Student: The target is an acylphosphatase from Bacteroidota: MVYAIKLHIEGKVQGVNYRYSAMQQAISLQLCGWVKNNADGTVSAHVEGPKEIVELFITWCKQGPSDAQVLHVEIENAEPENFSEFKIIR

The starting nanobody, numbered sequentially, is: QVQLQESGGGLVQAGGSLRLSCAASGSISPGDSWGWYRQAPGKQREFVAISILDITKLAGSVKGRFTISRDNAKNTVYLQMNSLEPEDTAVYYCNVVKNLRKYWGQGTQVTVSA

Folding the sequences together gives this model.
């Protein structure tokens, strides 16, 4: 079953390769969706896939790449959109 | 390019066991992911198991019955399937994600009779 969530990520998360690292993690975990920078300095993502694997991705998002300082990750259920890939978007 | 070949499928009675193998033509690093998926007739391909680094996860429907393992020296992933049920009947596919690219095998048929 496809499980979908949206993440809102706060902290020092722009300019630290967060989006690229998240894309690498999602692709390696075989998940689909997107990640983007927001104008307010936060990062948003939509991820979909098996719930067990999405949970691994959430755990990674709370840590982020080494230069990031993640202060908060808010998670909301989302409707699956059946993305076929994971991309960085605008 | 990575080529993948599954083997070990076949016909088995309910309650039985099978071990699937998937060999890659090239080197697969511990940070690359191996996955097992299955597709029953008329259904979409569904997740079964993933292995990446020291992490493994199985779909809830097979947890406790199936085990995924890998042999990095042989570029091979395994799916040990125990306590098989007729609902496990499907074509089983392995895949690899390497260098952000997905590669798929051709699949192996598993048929579980009542």
């Amino acid at each position: 079953m496809v499980y979908a969530i949206k993440l809102h990520i706060e902290g020092k998360v722009q300019g630290v390769n967060y989006r690229y690292s998240a894309m690498q993690q999602a692709i390696s975990l075989q998940l689909c969706g997107w990640v983007k920078n927001n104008a307010d300095g936060t990062v948003s993502a939509h991820v979909e896939g098996p719930k067990e694997i999405v949970e691994l991705f959430i755990t990674w998002c709370k840590q982020g790449p080494s230069d990031a300082q993640v202060l908060h990750v808010e998670i909301e259920n989302a409707e699956p959109e059946n993305f076929s890939e994971f991309k960085i978007i605008r | 390019q990575v080529q993948l070949q599954e083997s070990g499928g076949g016909l088995v009675q309910a309650g039985g066991s099978l071990r699937l193998s998937c060999a890659a033509s090239g080197s697969i690093s511990p940070g690359d992911s191996w996955g097992w998926y299955r597709q029953a007739p008329g259904k979409q391909r569904e997740f079964v198991a993933i292995s990446i680094l020291d992490i493994t996860k199985l779909a809830g429907s097979v947890k406790g019955r199936f085990t995924i393992s890998r042999d990095n020296a042989k570029n091979t992933v395994y799916l040990q399937m125990n306590s098989l049920e007729p609902e496990d009947t499907a074509v089983y596919y392995c895949n690899v994600v390497k260098n952000l690219r997905k590669y798929w095998g051709q699949g192996t048929q598993v048929t579980v009779s009542a």

Tutor: All structures and changes in binding here are predicted, and none is measured.

Student: The binder's Leu58, in CDR2, only grazes the target's Glu52. What is the verdict on L58V: tighter, looser or the same binding?

Tutor: Tighter, by prediction, so this mutant becomes the working design. Valine also just grazes Glu52, leaving the gain unexplained by the contacts.

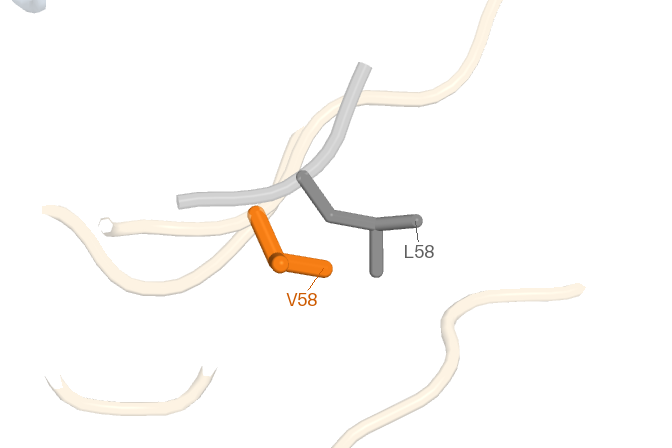
L58V, with no target residue near enough to draw; close-ups show old side chains gray, new ones orange and target residues blue. Only one of the repeated predictions is pictured each time, with dashes for its possible hydrogen bonds; the text counts only contacts that most of the models share.

Student: The binder's Ile52, also in CDR2, rests against the target's Ser28. Is I52Q an upgrade?

Tutor: More of a predicted sidegrade, so it isn't kept. Glutamine hydrogen-bonds to the target's Gln25. At the target's Gln30, the binder's Tyr37 gains packing while its Ser33 loses a hydrogen bond, so the changes may cancel.

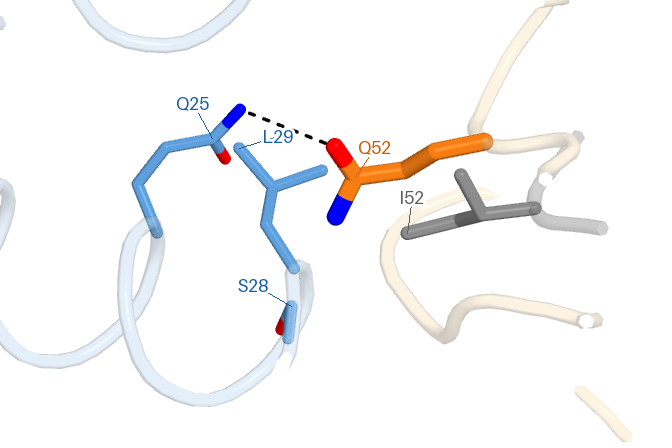
I52Q beside the target's Gln25, Ser28 and Leu29.

Student: In CDR3, Val97 packs against the target's Ile27 and Gln30. Does V97S reduce binding?

Tutor: Yes, sharply, in the prediction. No reliable bound arrangement emerges. Serine is smaller and polar, and probably cannot replace valine's nonpolar contact.

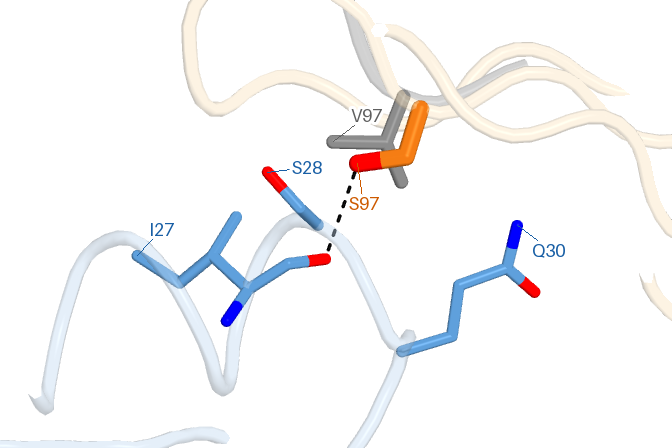
V97S with the target's Ile27, Ser28 and Gln30.

Student: And V97F, at that same contact with Ile27 and Gln30: tighter, looser or the same?

Tutor: Far looser, as modelled, again without a dependable pose. The ring may be too bulky. With the serine result, that suggests a need for a compact nonpolar side chain.

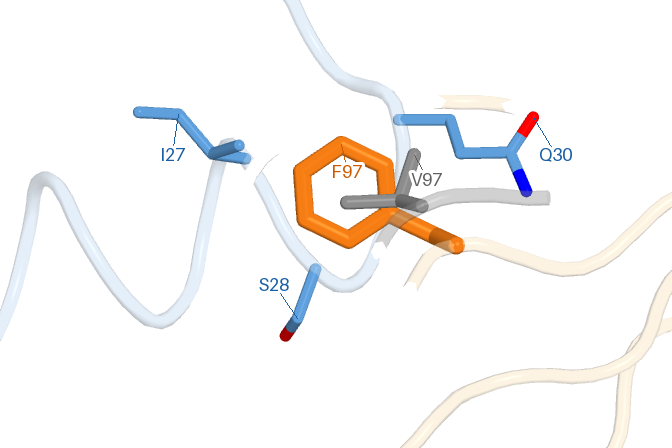
V97F with the target's Ile27, Ser28 and Gln30.

Student: Ser33 in CDR1 hydrogen-bonds to the target's Ser28 backbone and Gln30, while Ile50 in CDR2 lies against its Leu29, Gln30 and Ile53. Is S33G+I50A an upgrade?

Tutor: No, a large predicted downgrade, with no convincing placement on the target. The mutant sheds both a hydroxyl and hydrophobic bulk, and either loss could be responsible.

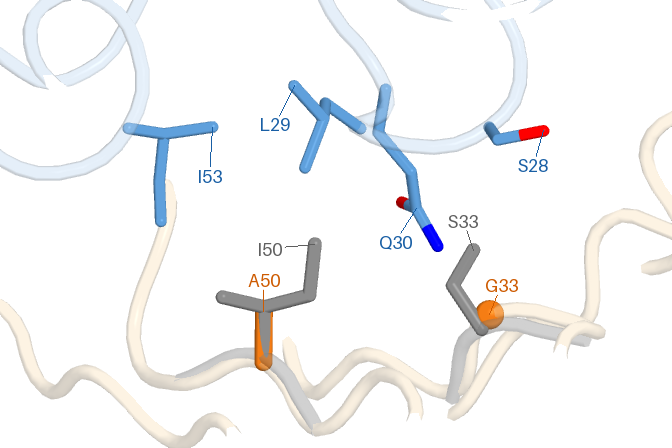
S33G+I50A overlaid on the working design's pose, near the target's Ser28, Leu29, Gln30 and Ile53.

Student: Leu100 in CDR3 touches the target's Gln24 and Ile27. Does L100V reduce binding?

Tutor: Yes, it is predicted to. Valine keeps the contact with Ile27 but loses Gln24, presumably because it is too short to span both along that helix.

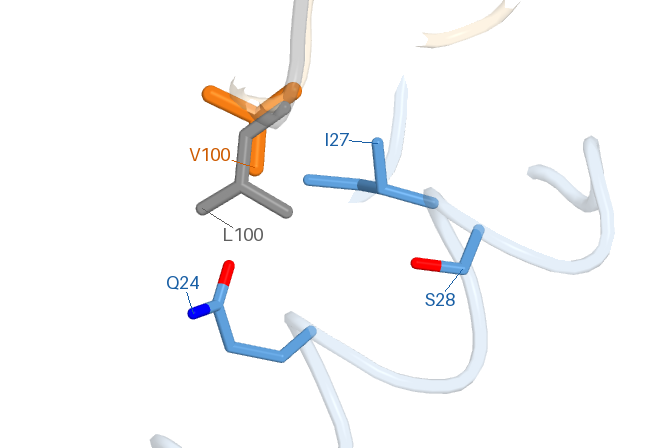
L100V near the target's Gln24, Ile27 and Ser28.

Student: In the working design, CDR2's Ile55 leans on the target's Leu56. What is the verdict on I55V?

Tutor: Looser, by prediction. Valine still meets Leu56, so the contacts give no clear reason, though its shorter side chain may cover less of the leucine.

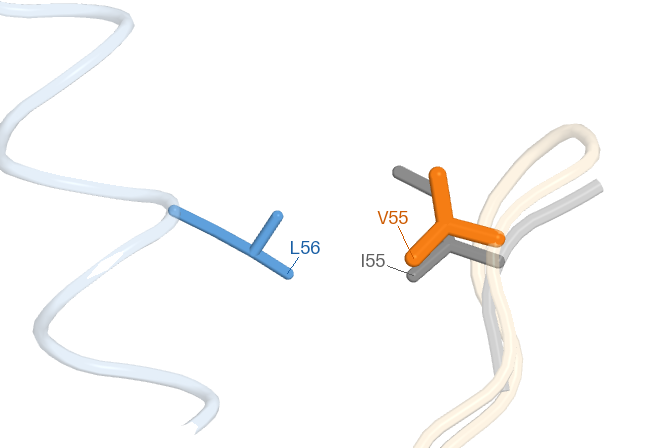
I55V next to the target's Leu56.

Student: Trp34 in CDR1 hardly reaches the target's Gln30. Is W34Q an upgrade?

Tutor: No, a computed downgrade, and the pose becomes uncertain. So marginal a contact explains little. The tryptophan may instead support the nanobody's own fold and position its neighbours.

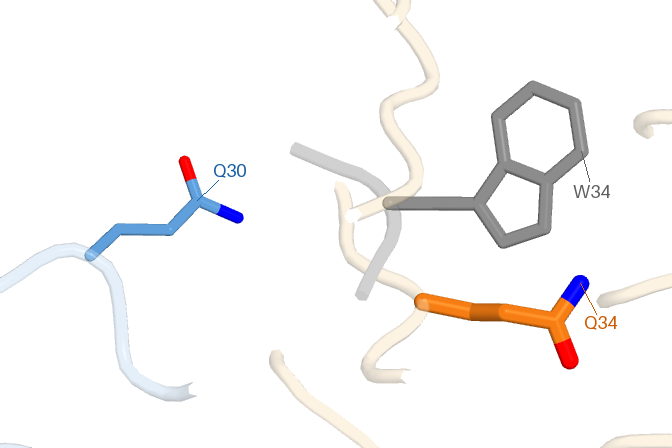
W34Q with the target's Gln30.

Student: Ile55 contacts the target's Leu56, and Lys57, also in CDR2, contacts its Ile53 and Leu56. Does I55E+K57R reduce binding?

Tutor: No, predicted binding increases, and both edits join the working design. Glu55 still packs against Leu56, while Arg57 lies against the target's Glu52 and Leu56. Elsewhere, the binder's Ile52 shifts from the target's Ser28 to Leu29, and Ser33 loses its bond to Gln30. Arginine's positive charge may suit the acidic Glu52, but neither edit can be credited alone.

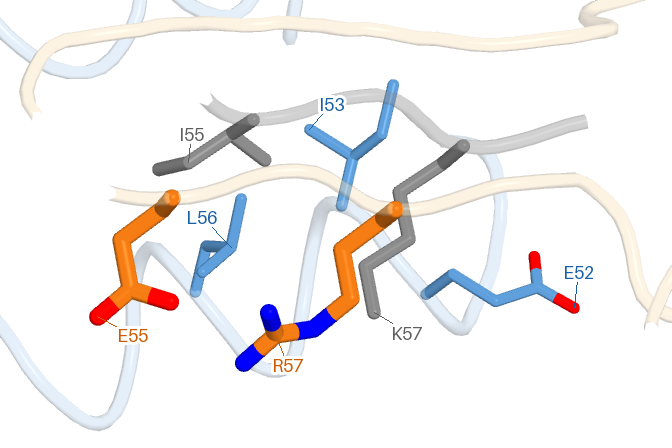
I55E+K57R with the target's Glu52, Ile53 and Leu56.

Student: The binder's Ile50 now sits against the target's Leu29 and Ile53. Is I50W tighter, looser or the same?

Tutor: Much looser, as modelled, with no trustworthy pose. Isoleucine seems to fit this hydrophobic patch closely, and tryptophan's double ring probably crowds it.

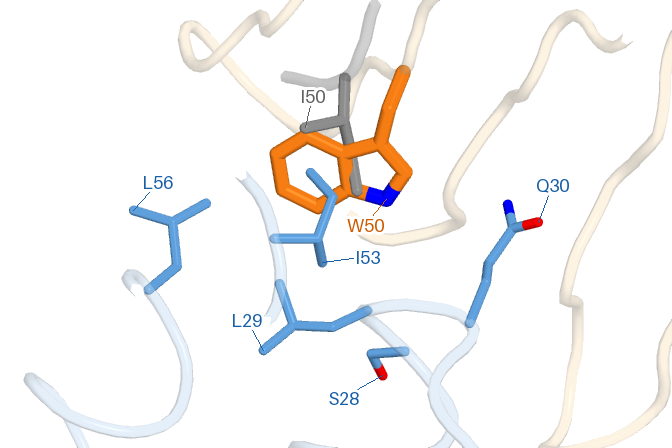
I50W among the target's Ser28, Leu29, Gln30, Ile53 and Leu56.

Student: Ser33 still bonds to the target's Ser28 backbone, and Ile50 covers its Leu29 and Ile53. Is S33H+I50S an upgrade?

Tutor: No, a steep predicted downgrade, and the binder finds no convincing seat. Histidine may be too large for that close approach to the backbone, and serine is a poor partner for hydrophobic residues. Their effects can't be separated.

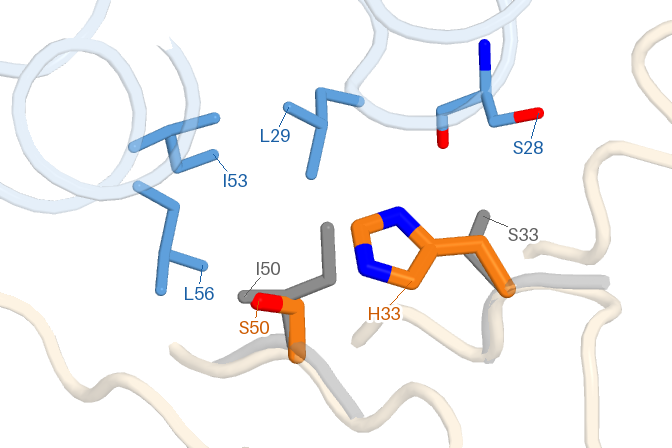
S33H+I50S overlaid on the working design's pose, near the target's Ser28, Leu29, Ile53 and Leu56.

Student: The binder's Ile52 now touches the target's Leu29. Does I52Q reduce binding in this setting?

Tutor: No, it increases predicted binding and is carried forward. The glutamine's amide hydrogen-bonds to both Gln25 and Ser28 on the target helix. The same edit was neutral before I55E+K57R, so that pair may have positioned the loop more favorably. Also, Ser33 no longer has a bond to Gln30 to lose.

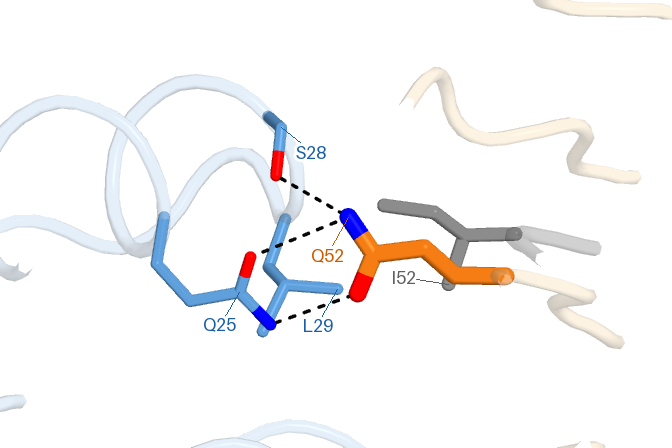
I52Q in the Glu55 and Arg57 background, beside the target's Gln25, Ser28 and Leu29.

Student: The binder's Val58 just brushes the target's Glu52. What is the verdict on V58K?

Tutor: Looser, by prediction. Lysine barely reaches Glu52 either, so the opposite charges apparently don't pair usefully. The contacts don't account for the loss.

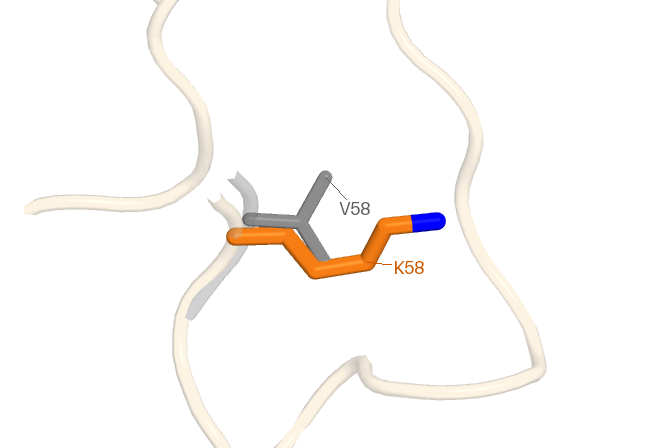
V58K, with no target residue close enough to show.

Student: Arg57 packs against the target's Glu52 and Leu56, and Leu100 against its Gln24 and Ile27. Is R57E+L100F an upgrade?

Tutor: No, a major computed downgrade, without a reliable complex. Glutamate could repel the target's Glu52, and phenylalanine could fit poorly against the helix. Either or both may be at fault.

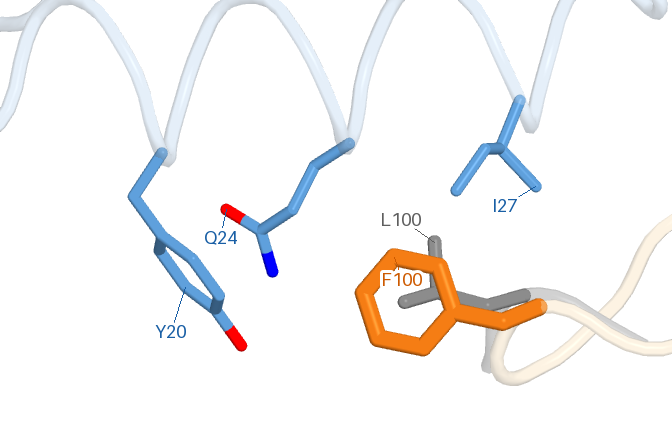
The L100F edit of R57E+L100F, near the target's Tyr20, Gln24 and Ile27.

Student: The binder's Gln52 hydrogen-bonds to the target's Gln25 and Ser28. Does Q52K reduce binding?

Tutor: Yes, in the prediction. Lysine loses both bonds and rests on the target's Leu29 instead, as isoleucine did. This spot seems to prefer an amide, which can both donate and accept hydrogen bonds.

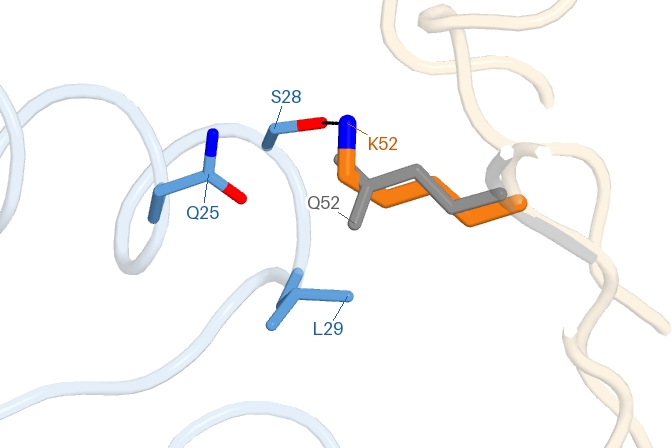
Q52K beside the target's Gln25, Ser28 and Leu29.

Student: Back at Val58, with its faint contact to the target's Glu52, is V58P tighter, looser or the same?

Tutor: Looser, as modelled, though the faint contact remains. Valine outdoes leucine, lysine and proline without any clear difference in contacts, so it may act through the binder's own backbone shape.

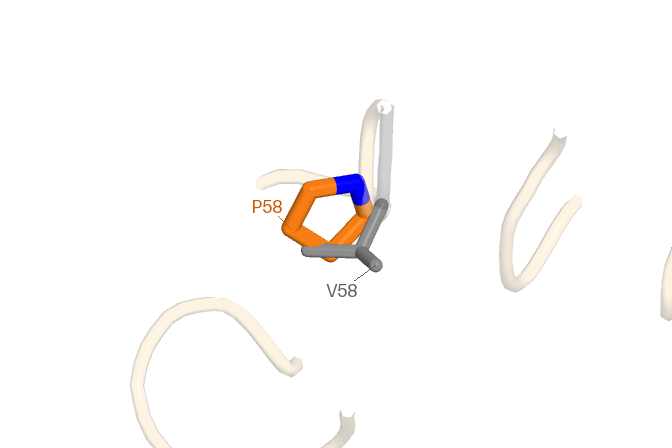
V58P, with no target residue within drawing range.

Student: The binder's Ser33 hydrogen-bonds to the backbone of the target's Ser28. Is S33T an upgrade?

Tutor: Yes, a predicted upgrade, and it is kept. Threonine makes the same hydrogen bond. Its extra methyl may steady the hydroxyl, though no new contact shows why it helps.

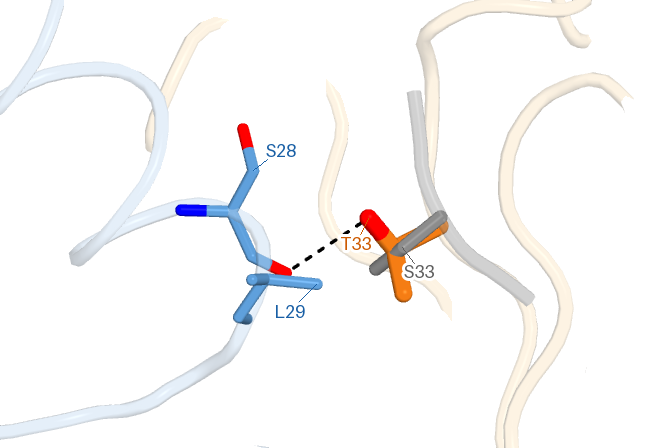
S33T with the target's Ser28 and Leu29.

Student: Which design comes out best overall?

Tutor: The one carrying S33T+I52Q+I55E+K57R+L58V: QVQLQESGGGLVQAGGSLRLSCAASGSISPGDTWGWYRQAPGKQREFVAISQLDETRVAGSVKGRFTISRDNAKNTVYLQMNSLEPEDTAVYYCNVVKNLRKYWGQGTQVTVSA

It is predicted to bind far better than the start, with moderate confidence in the modelled interface.

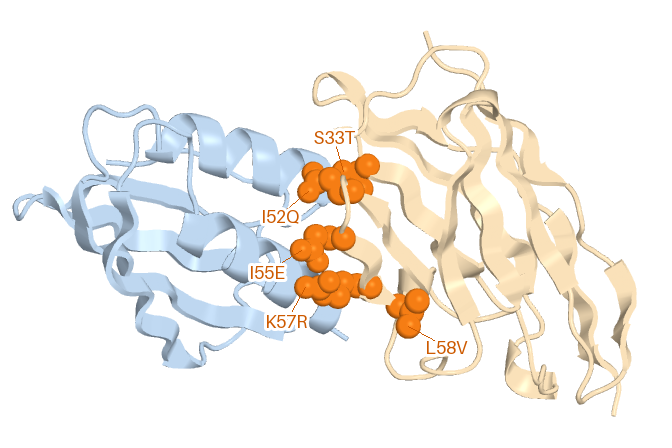
The final complex, with the target pale blue, the binder pale orange and the changed side chains as orange spheres.

Student: So what does this target want from a binder?

Tutor: The predictions favor well-sized nonpolar side chains against its helices. In the final design, the binder's Ile50 covers the target's Leu29 and Ile53, Val97 meets Ser28 and Gln30, and Leu100 spans Gln24 and Ile27. The framework's Phe47, never varied, adds packing on the target's Pro50 and Ile53.

Around these, they favor neutral hydrogen-bonding groups: Thr33 to the target's Ser28 backbone, and Gln52 to its Gln25, the one bond that glutamine retains in the final model. The binder's unvaried Tyr37 and Asn95 bond to the target's Gln30, and its Gly60 backbone to Glu52. The long side chains of Glu55 and Arg57 are favored as a pair over the target's Leu56, with valine next door at binder position 58.

They argue against large rings at binder positions 50 and 97, serine at 97, shortening Leu100, valine at 55, lysine at 52 or 58, proline at 58, and glutamine in place of Trp34. Shrinking Ile50 and making position 57 acidic also look risky, though both appear only alongside other edits.